The target was a bacterial peptidyl-prolyl cis-trans isomerase.

Target sequence: MLKTITAAAVLLFASQAVAADLKIEDLEVGTGATATPGSTVTVDYTGWLEDGTKFDSSLDRNDPFTFQLGAGRVIKGWDQGIEGMKEGGVRKLTIPPEMAYGNRAVGGGLIPANSTLIFEVELHDVDK

Starting nanobody, numbered sequentially rather than by an antibody scheme: QVQLVEYGGGSVQAGGYLRLSCVASGSTGVLYYVGWYRQAPGKERELVASIYRGGIIEYADSVKGRFTISRDNAKNTVYLQMNSLKPEDTAVYYCAALKPILETTYYWGQGTQVTVSS

A model of the two together, with the target as the first chain:
């Protein structure tokens, strides 16, 4: 007596949670010095939530922001997303929560937990 | 680049008052966050009061009703008015700031001593 055993191949697809990646869009490619890790860079920026809510802008304060690139002084998406910009360049950065503030709300709730952040960054100066 | 200097510390009798100032330099804009912290001998540094650029203010429970944080944007200065001082308020007081929201490392002042004697 032959028993037909239907072996259902259980395809165990491990549901890999695909982490959203940092999205970098050059809106203008600069012609000057290149921002590399360790450089001191000066930028203007504006930041929004995905719904278009502006949460910060150096332009509103007329106060360009200077920091050391790649030193962990800023959110990870900035350290990675500004690397390789040239002076005079403009980038749009779409930063997933994992490279920003993760599951923390910040700014007294101005940036909710698990927010994707959108920045436009203009690189004015690189001082190595 | 942002430099913070605290002023106004000193010795005072219990029930007295002091006003601390945190003066920021190296920035022409309003700081996103300024917090007052304190550290008593043998204790961890703790938040006392904070103010955000948008005007949200927070206080530790131990100082509510006695301390008031305020900001003068024209002078780039944040004040801590400390009333009804108790010996338990004795500590080194530090201000800390973030210039834009996206910074992850605070700028710290060097601290000012507050001593409240009974």
């Amino acid at each position: 007596m032959l028993k037909t055993i239907t072996a259902a191949a259980v395809l165990l697809f491990a549901s890999q949670a695909v982490a959203a990646d940092l999205k970098i869009e050059d809106l203008e490619v600069g012609t000057g010095a290149t921002a590399t890790p360790g450089s001191t860079v000066t930028v203007d920026y504006t930041g929004w939530l995905e719904d278009g809510t502006k949460f910060d802008s150096s332009l509103d304060r007329n106060d360009p922001f200077t920091f050391q690139l790649g030193a962990g002084r800023v959110i990870k998406g900035w350290d990675q997303g500004i690397e390789g910009m040239k002076e005079g360049g403009v980038r749009k950065l779409t930063i997933p929560p994992e490279m920003a503030y993760g599951n923390r709300a910040v700014g007294g709730g101005l940036i909710p937990a698990n927010s994707t952040l959108i920045f436009e960054v203009e690189l004015h100066d690189v001082d190595k | 680049q942002v430099q913070l200097v605290e002023y106004g510390g000193g010795s005072v009798q219990a029930g007295g008052y002091l006003r601390l100032s945190c003066v920021a330099s190296g920035s022409t804009g309003v700081l996103y966050y300024v917090g007052w912290y304190r550290q008593a001998p043998g204790k961890e540094r703790e938040l006392v009061a904070s103010i955000y650029r948008g005007g949200i203010i927070e206080y530790a429970d131990s100082v509510k009703g006695r301390f008031t944080i305020s900001r003068d944007n024209a002078k780039n200065t944040v004040y801590l008015q400390m009333n009804s001082l108790k010996p338990e308020d004795t500590a080194v007081y530090y201000c800390a700031a973030l210039k834009p929201i996206l910074e992850t490392t605070y700028y710290w002042g060097q601290g000012t001593q507050v001593t409240v004697s009974s």

Every structure and effect on binding described here came from computation, not experiment.

The Ile101Pro mutation in the binder's CDR3 was predicted to be neutral for affinity. Proline kept isoleucine's packing against target Phe55 and Asp56 and its backbone hydrogen bond to target Tyr101, but no longer reached target Val106 and Ile111. Those contacts appeared dispensable here, and the starting sequence remained the baseline.

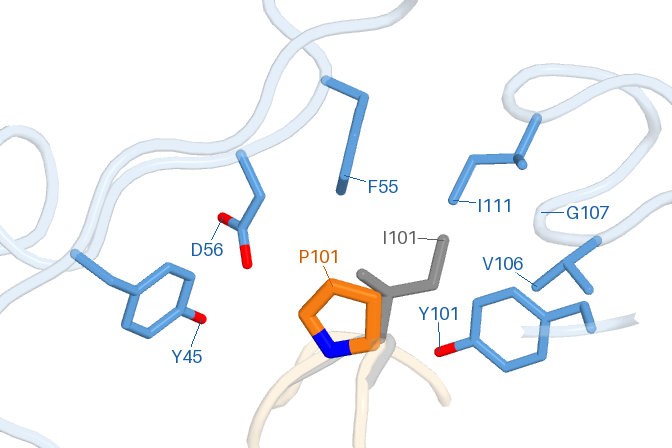
Ile101Pro near target Phe55, Asp56 and Tyr101, with the old side chain gray, the new one orange and target residues blue. Each close-up shows one of several predicted models, with close polar atoms joined by dashes; the discussion ignores those that don't recur across predictions.

Predicted affinity increased following Val30Ser and Lys99Arg. In CDR1, Val30 had only grazed target Arg61, whereas Ser30 made a backbone hydrogen bond to target Asp63. In CDR3, Arg99 gave up lysine's salt bridge with that aspartate and lightly touched target Phe65 and Thr66. Neither mutation could be credited alone, and both entered the baseline.

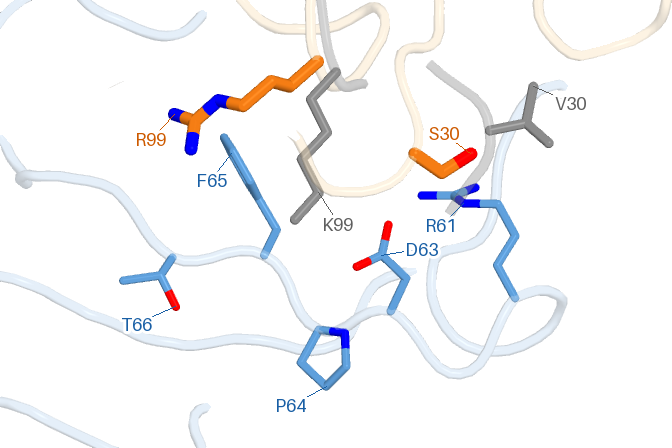
Val30Ser and Lys99Arg with target Arg61, Asp63, Phe65 and Thr66.

Glu58Ser, in CDR2, was computed to be unfavorable for binding. The glutamate had merely brushed target Gly108, yet with serine the binder could not be placed reliably. So marginal a contact did not explain the result, and Glu58 stayed.

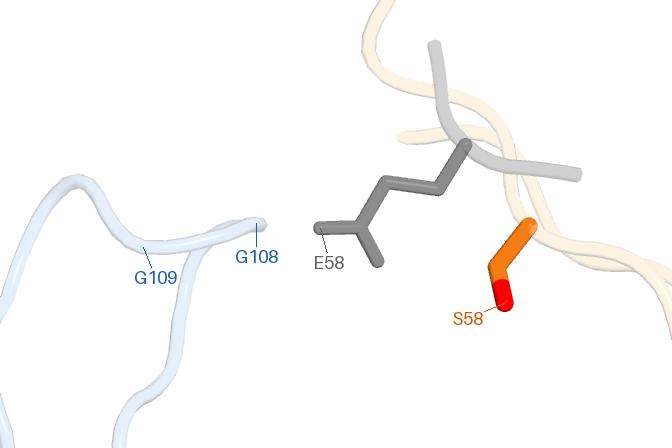
Glu58Ser beside target Gly108 and Gly109.

The design carrying Thr28Ile and Pro100Val was predicted to bind far more strongly than the baseline. Binder residue 28 had no lasting target contact before or after, and Val100 lay against target Phe65 as proline had. Binder Thr105 gained a backbone hydrogen bond to target Arg73. Removing proline's ring may have let CDR3 settle better, but the mutations were not tested separately. Both were carried forward.

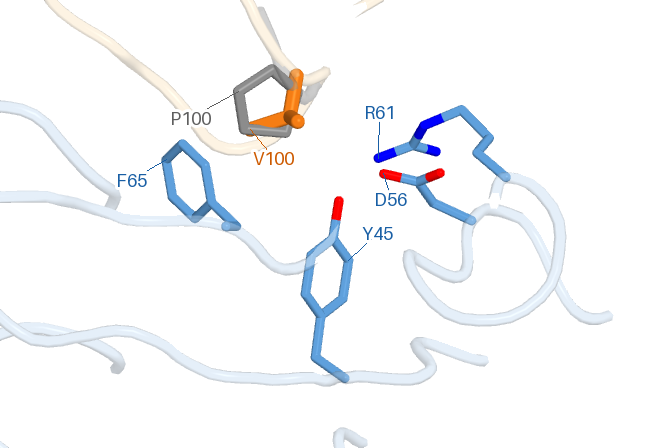
Pro100Val with target Tyr45, Asp56, Arg61 and Phe65.

Tyr52Pro with Tyr107Trp seemed binding-neutral in the model. Proline lost a faint contact with target Gly107, while tryptophan still rested on target Arg73 without tyrosine's hydrogen bond. New contacts, from binder Ser30 to target Arg61 and binder Tyr32 to target Gly107, may have compensated. The baseline was unchanged.

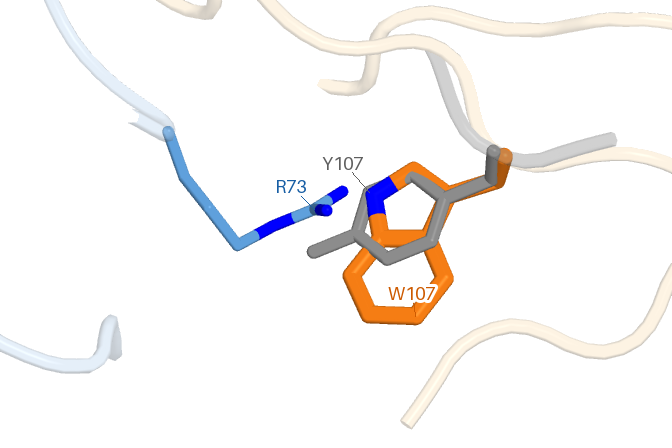
Tyr107Trp beside target Arg73.

Modelled binding strength for Glu103Ile was far lower than for the baseline. This CDR3 glutamate had lain against target Phe65, and the isoleucine design had no dependable binding geometry. A branched hydrophobic side chain was apparently a poor substitute even beside an aromatic ring, so Glu103 stayed.

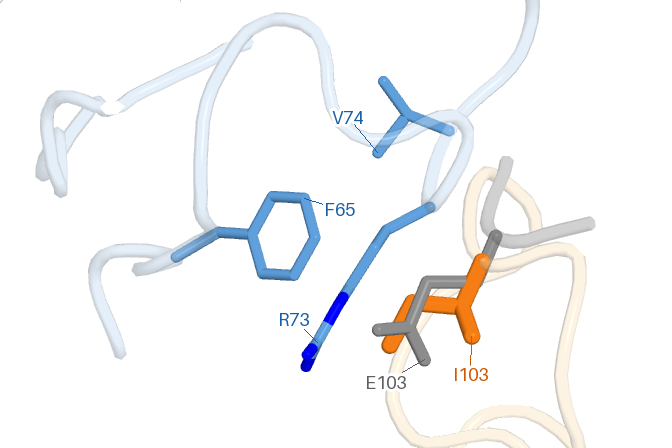
Glu103Ile with target Phe65, Arg73 and Val74.

The Tyr32Arg mutation sharply reduced predicted affinity and was dropped. Tyrosine had only skimmed target Gly107. Arginine formed a salt bridge with target Asp56 but pressed against the positive target Arg61, while binder Ile101 lost its packing on Asp56 and binder Thr105 its hydrogen bond to target Arg73. Repulsion and a disturbed CDR3 probably outweighed the new ion pair.

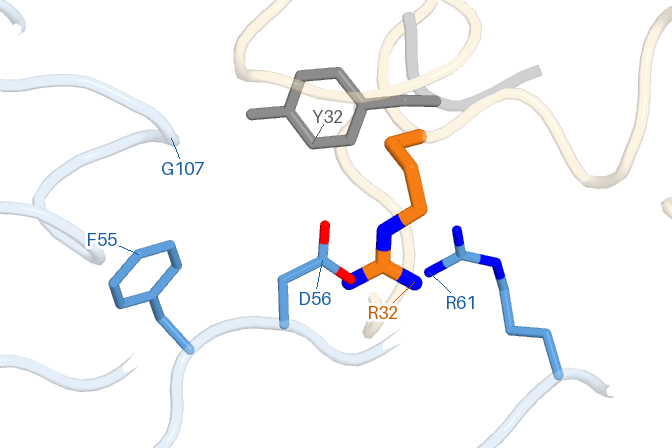
Tyr32Arg with target Phe55, Asp56, Arg61 and Gly107.

Computed affinity fell steeply following Arg53Gln and Glu103Asp, and neither was kept. Gln53 removed a positive charge near target Arg61, but also most of the packing there. The shorter Asp103 scarcely reached target Phe65 and Arg73, and binder Thr105 stopped packing against Arg73. Side-chain length may have mattered at either position.

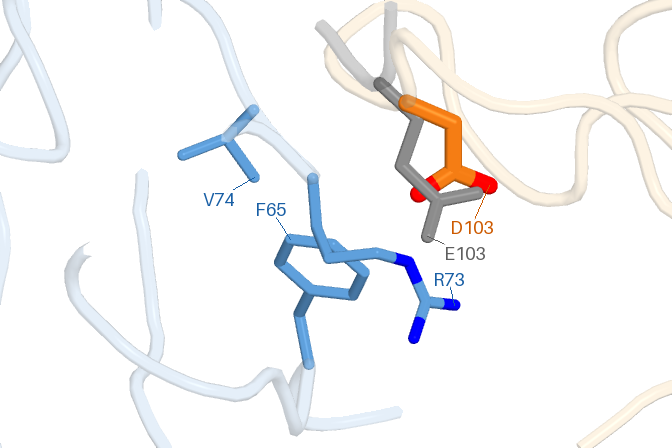
Glu103Asp with target Phe65, Arg73 and Val74.

Tyr32Phe had a favorable predicted effect on binding. Without the hydroxyl, the ring went from a glancing touch to proper packing against target Gly107. Glycine leaves its backbone exposed, and a flat nonpolar ring plausibly sat on it more easily. Phe32 joined the baseline.

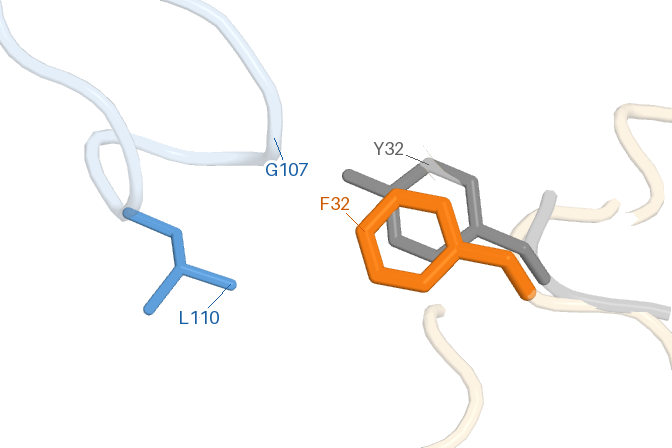
Tyr32Phe near target Gly107 and Leu110.

With Tyr52Arg and Leu102Arg, the binder was expected to bind far less strongly than the baseline, and no trustworthy pose emerged. Tyr52 had covered target Gly107 and Gly108, while Leu102 had occupied a pocket lined by target Tyr45, Val74, Trp78 and Phe119. Burying a charge there was a likely cost, though Arg52 could also have contributed. Both were discarded.

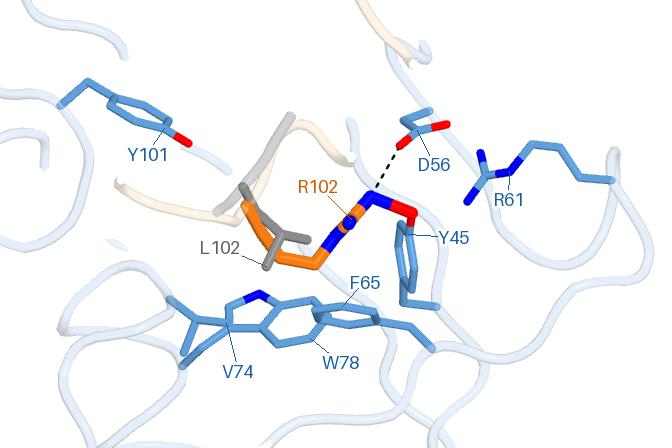
Leu102Arg with target Tyr45, Phe65, Val74 and Trp78.

Phe32Asp with Leu102Pro seemed to hurt modelled binding badly, and the baseline stood. Asp32 traded packing on target Gly107 for a salt bridge with target Arg61, but sat near the negative target Asp56, mirroring arginine's difficulty at this position. Pro102 kept the backbone hydrogen bond with target Ile75 but lost the one to target Tyr101, as proline has no amide hydrogen to donate. It also lost contact with target Val74.

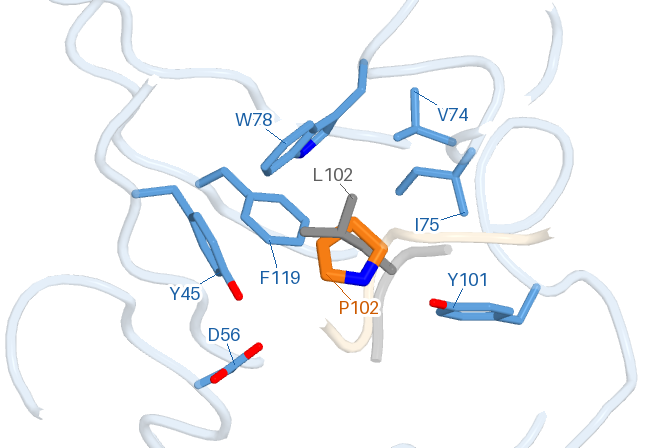
Leu102Pro with target Tyr45, Val74, Ile75, Trp78, Tyr101 and Phe119.

Predicted binding strength for Phe32Asn with Tyr107Gly was far below the baseline's. Neither new residue held on to the target, so the ring contacts with target Gly107 and Arg73 vanished, along with the hydrogen bond to Arg73. The binder also took a different pose, suggesting that one or both rings had helped orient it. The pair was rejected.

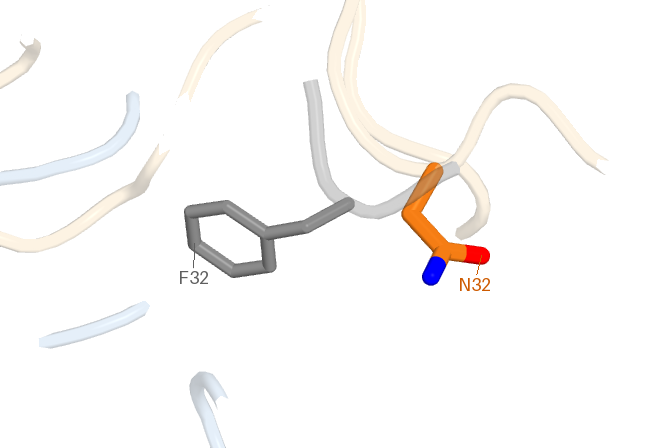
Phe32Asn, with the old binder laid onto the new pose and no target residue near enough to draw.

The Ile101Trp mutation greatly reduced computed affinity and was not retained. Tryptophan reached target Leu117 and Phe119 and hydrogen-bonded to target Asp56, but abandoned isoleucine's contacts with target Val106, Gly107 and Leu110. Binder Phe32 lost its packing and binder Tyr52 its hydrogen bond on that same loop. The bulky ring seemingly gained its contacts at the expense of the surrounding fit.

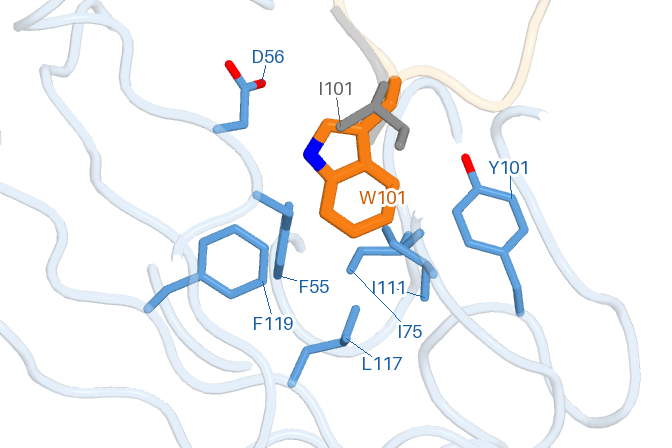
Ile101Trp with target Phe55, Asp56, Tyr101, Leu117 and Phe119.

Expected affinity decreased following Tyr52Asn and Tyr107Ser, so both tyrosines stayed. Asn52 hardly met target Gly107 and lacked the hydrogen bond to the backbone of target Gly108. Ser107 lost hold of target Arg73, which also lost its salt bridge with binder Glu103. Small polar groups apparently could not replace both rings.

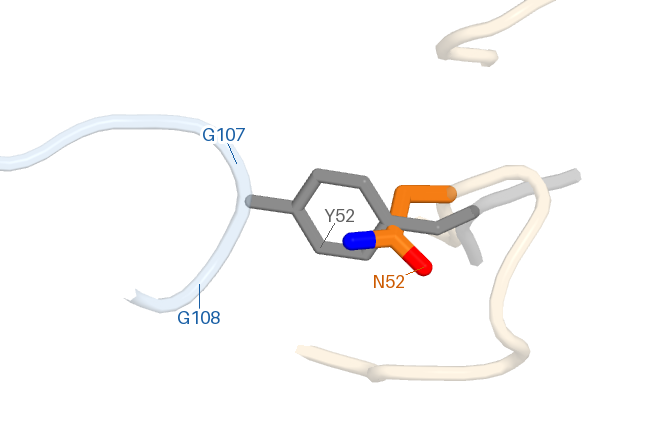
Tyr52Asn beside target Gly107 and Gly108.

Tyr106Lys was computed to be neutral for binding. The tyrosine had been at the fringe of target Arg73, and lysine made no persistent contact, so this CDR3 position probably contributed little. The baseline kept Tyr106.

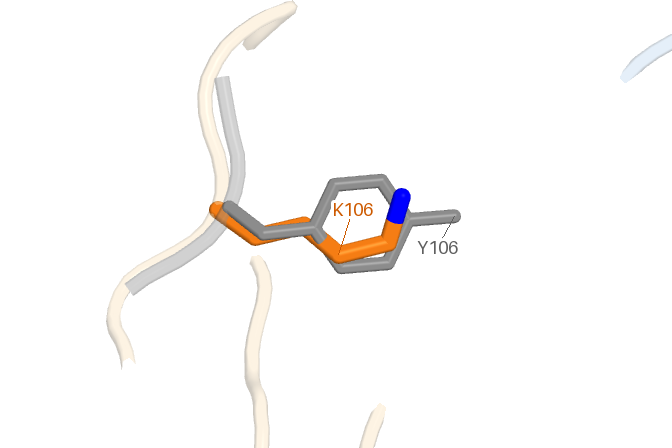
Tyr106Lys, with no target residue close enough to be shown.

The Arg53Tyr and Leu102Gly design was predicted to bind much less strongly than the baseline and was set aside. Tyr53 still leaned on target Arg61 but could not keep arginine's salt bridge with target Asp56. Gly102 retained only the backbone hydrogen bond with target Ile75, and binder Phe32, Ile101 and Glu103 also lost contacts. Emptying the hydrophobic pocket was a plausible cause, though it was not isolated.

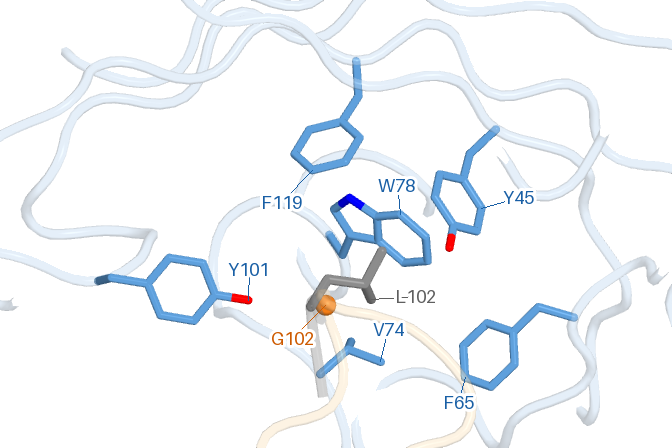
Leu102Gly with target Tyr45, Val74, Trp78 and Phe119.

Ser30His with Phe32Leu seemed to hurt binding in the model. His30 turned a slight touch on target Asp63 into a hydrogen bond, but Leu32 did not hold target Gly107, and the salt bridge from binder Glu103 to target Arg73 disappeared. The losses presumably exceeded the gain, and neither mutation was adopted.

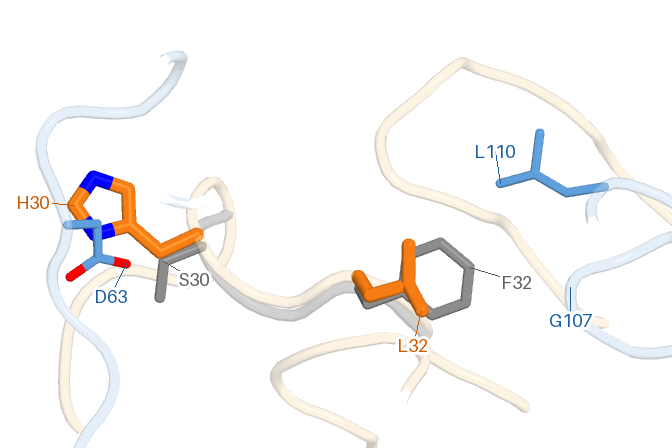
Ser30His and Phe32Leu with target Asp63, Gly107 and Leu110.

Computed binding strength for Thr105Ile with Tyr107Phe was level with the baseline, which stayed in place. Both new residues packed against target Arg73 without their predecessors' hydrogen bonds. This suggested that covering the arginine mattered more at these positions than bonding to it.

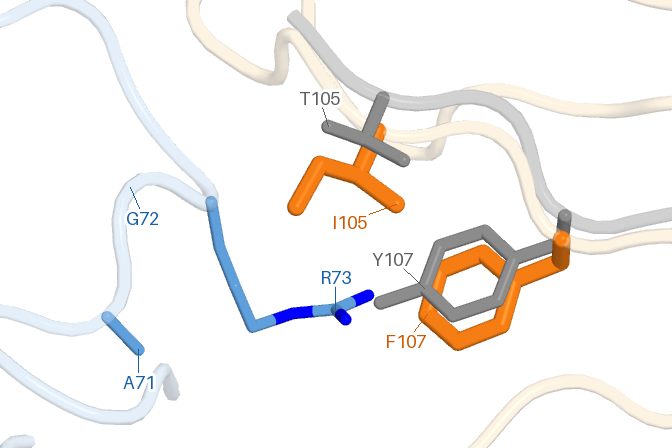
Thr105Ile and Tyr107Phe with target Ala71, Gly72 and Arg73.

The best design overall carried Thr28Ile, Val30Ser, Tyr32Phe, Lys99Arg and Pro100Val. It was predicted to bind far better than the starting nanobody, with a confidently modelled interface.

Final sequence: QVQLVEYGGGSVQAGGYLRLSCVASGSIGSLFYVGWYRQAPGKERELVASIYRGGIIEYADSVKGRFTISRDNAKNTVYLQMNSLKPEDTAVYYCAALRVILETTYYWGQGTQVTVSS

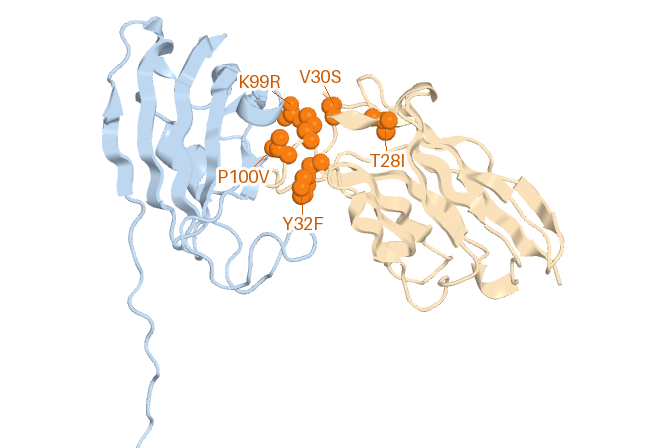
The whole final complex, with the target pale blue, the binder pale orange and side chains that differ from the start as orange spheres.

The predictions favored an interface carried by CDR3. At its center, binder Leu102 filled the pocket of target Tyr45, Val74, Trp78 and Phe119, its backbone bonded to target Ile75 and Tyr101. Binder position 101 suited a modest nonpolar side chain, and binder Arg99 and Val100 rested on target Phe65. Around target Arg73, the models favored a full-length glutamate at binder position 103 and an aromatic ring at 107, alongside hydrogen bonds from binder Thr104, which was never varied.

Outside CDR3, the preferred binder had Phe32 and Tyr52 against the target's Gly107 and Gly108 loop, although proline was tolerated at 52 in one paired design. It also kept Glu58, and paired its Arg53 with target Asp56. The predictions argued against a charge at binder position 32, where target Asp56 and Arg61 each offered attraction beside repulsion, and against tryptophan at 101. With less certainty, because the mutations came in pairs, they also disfavored arginine, proline or glycine at 102 and small residues at 107.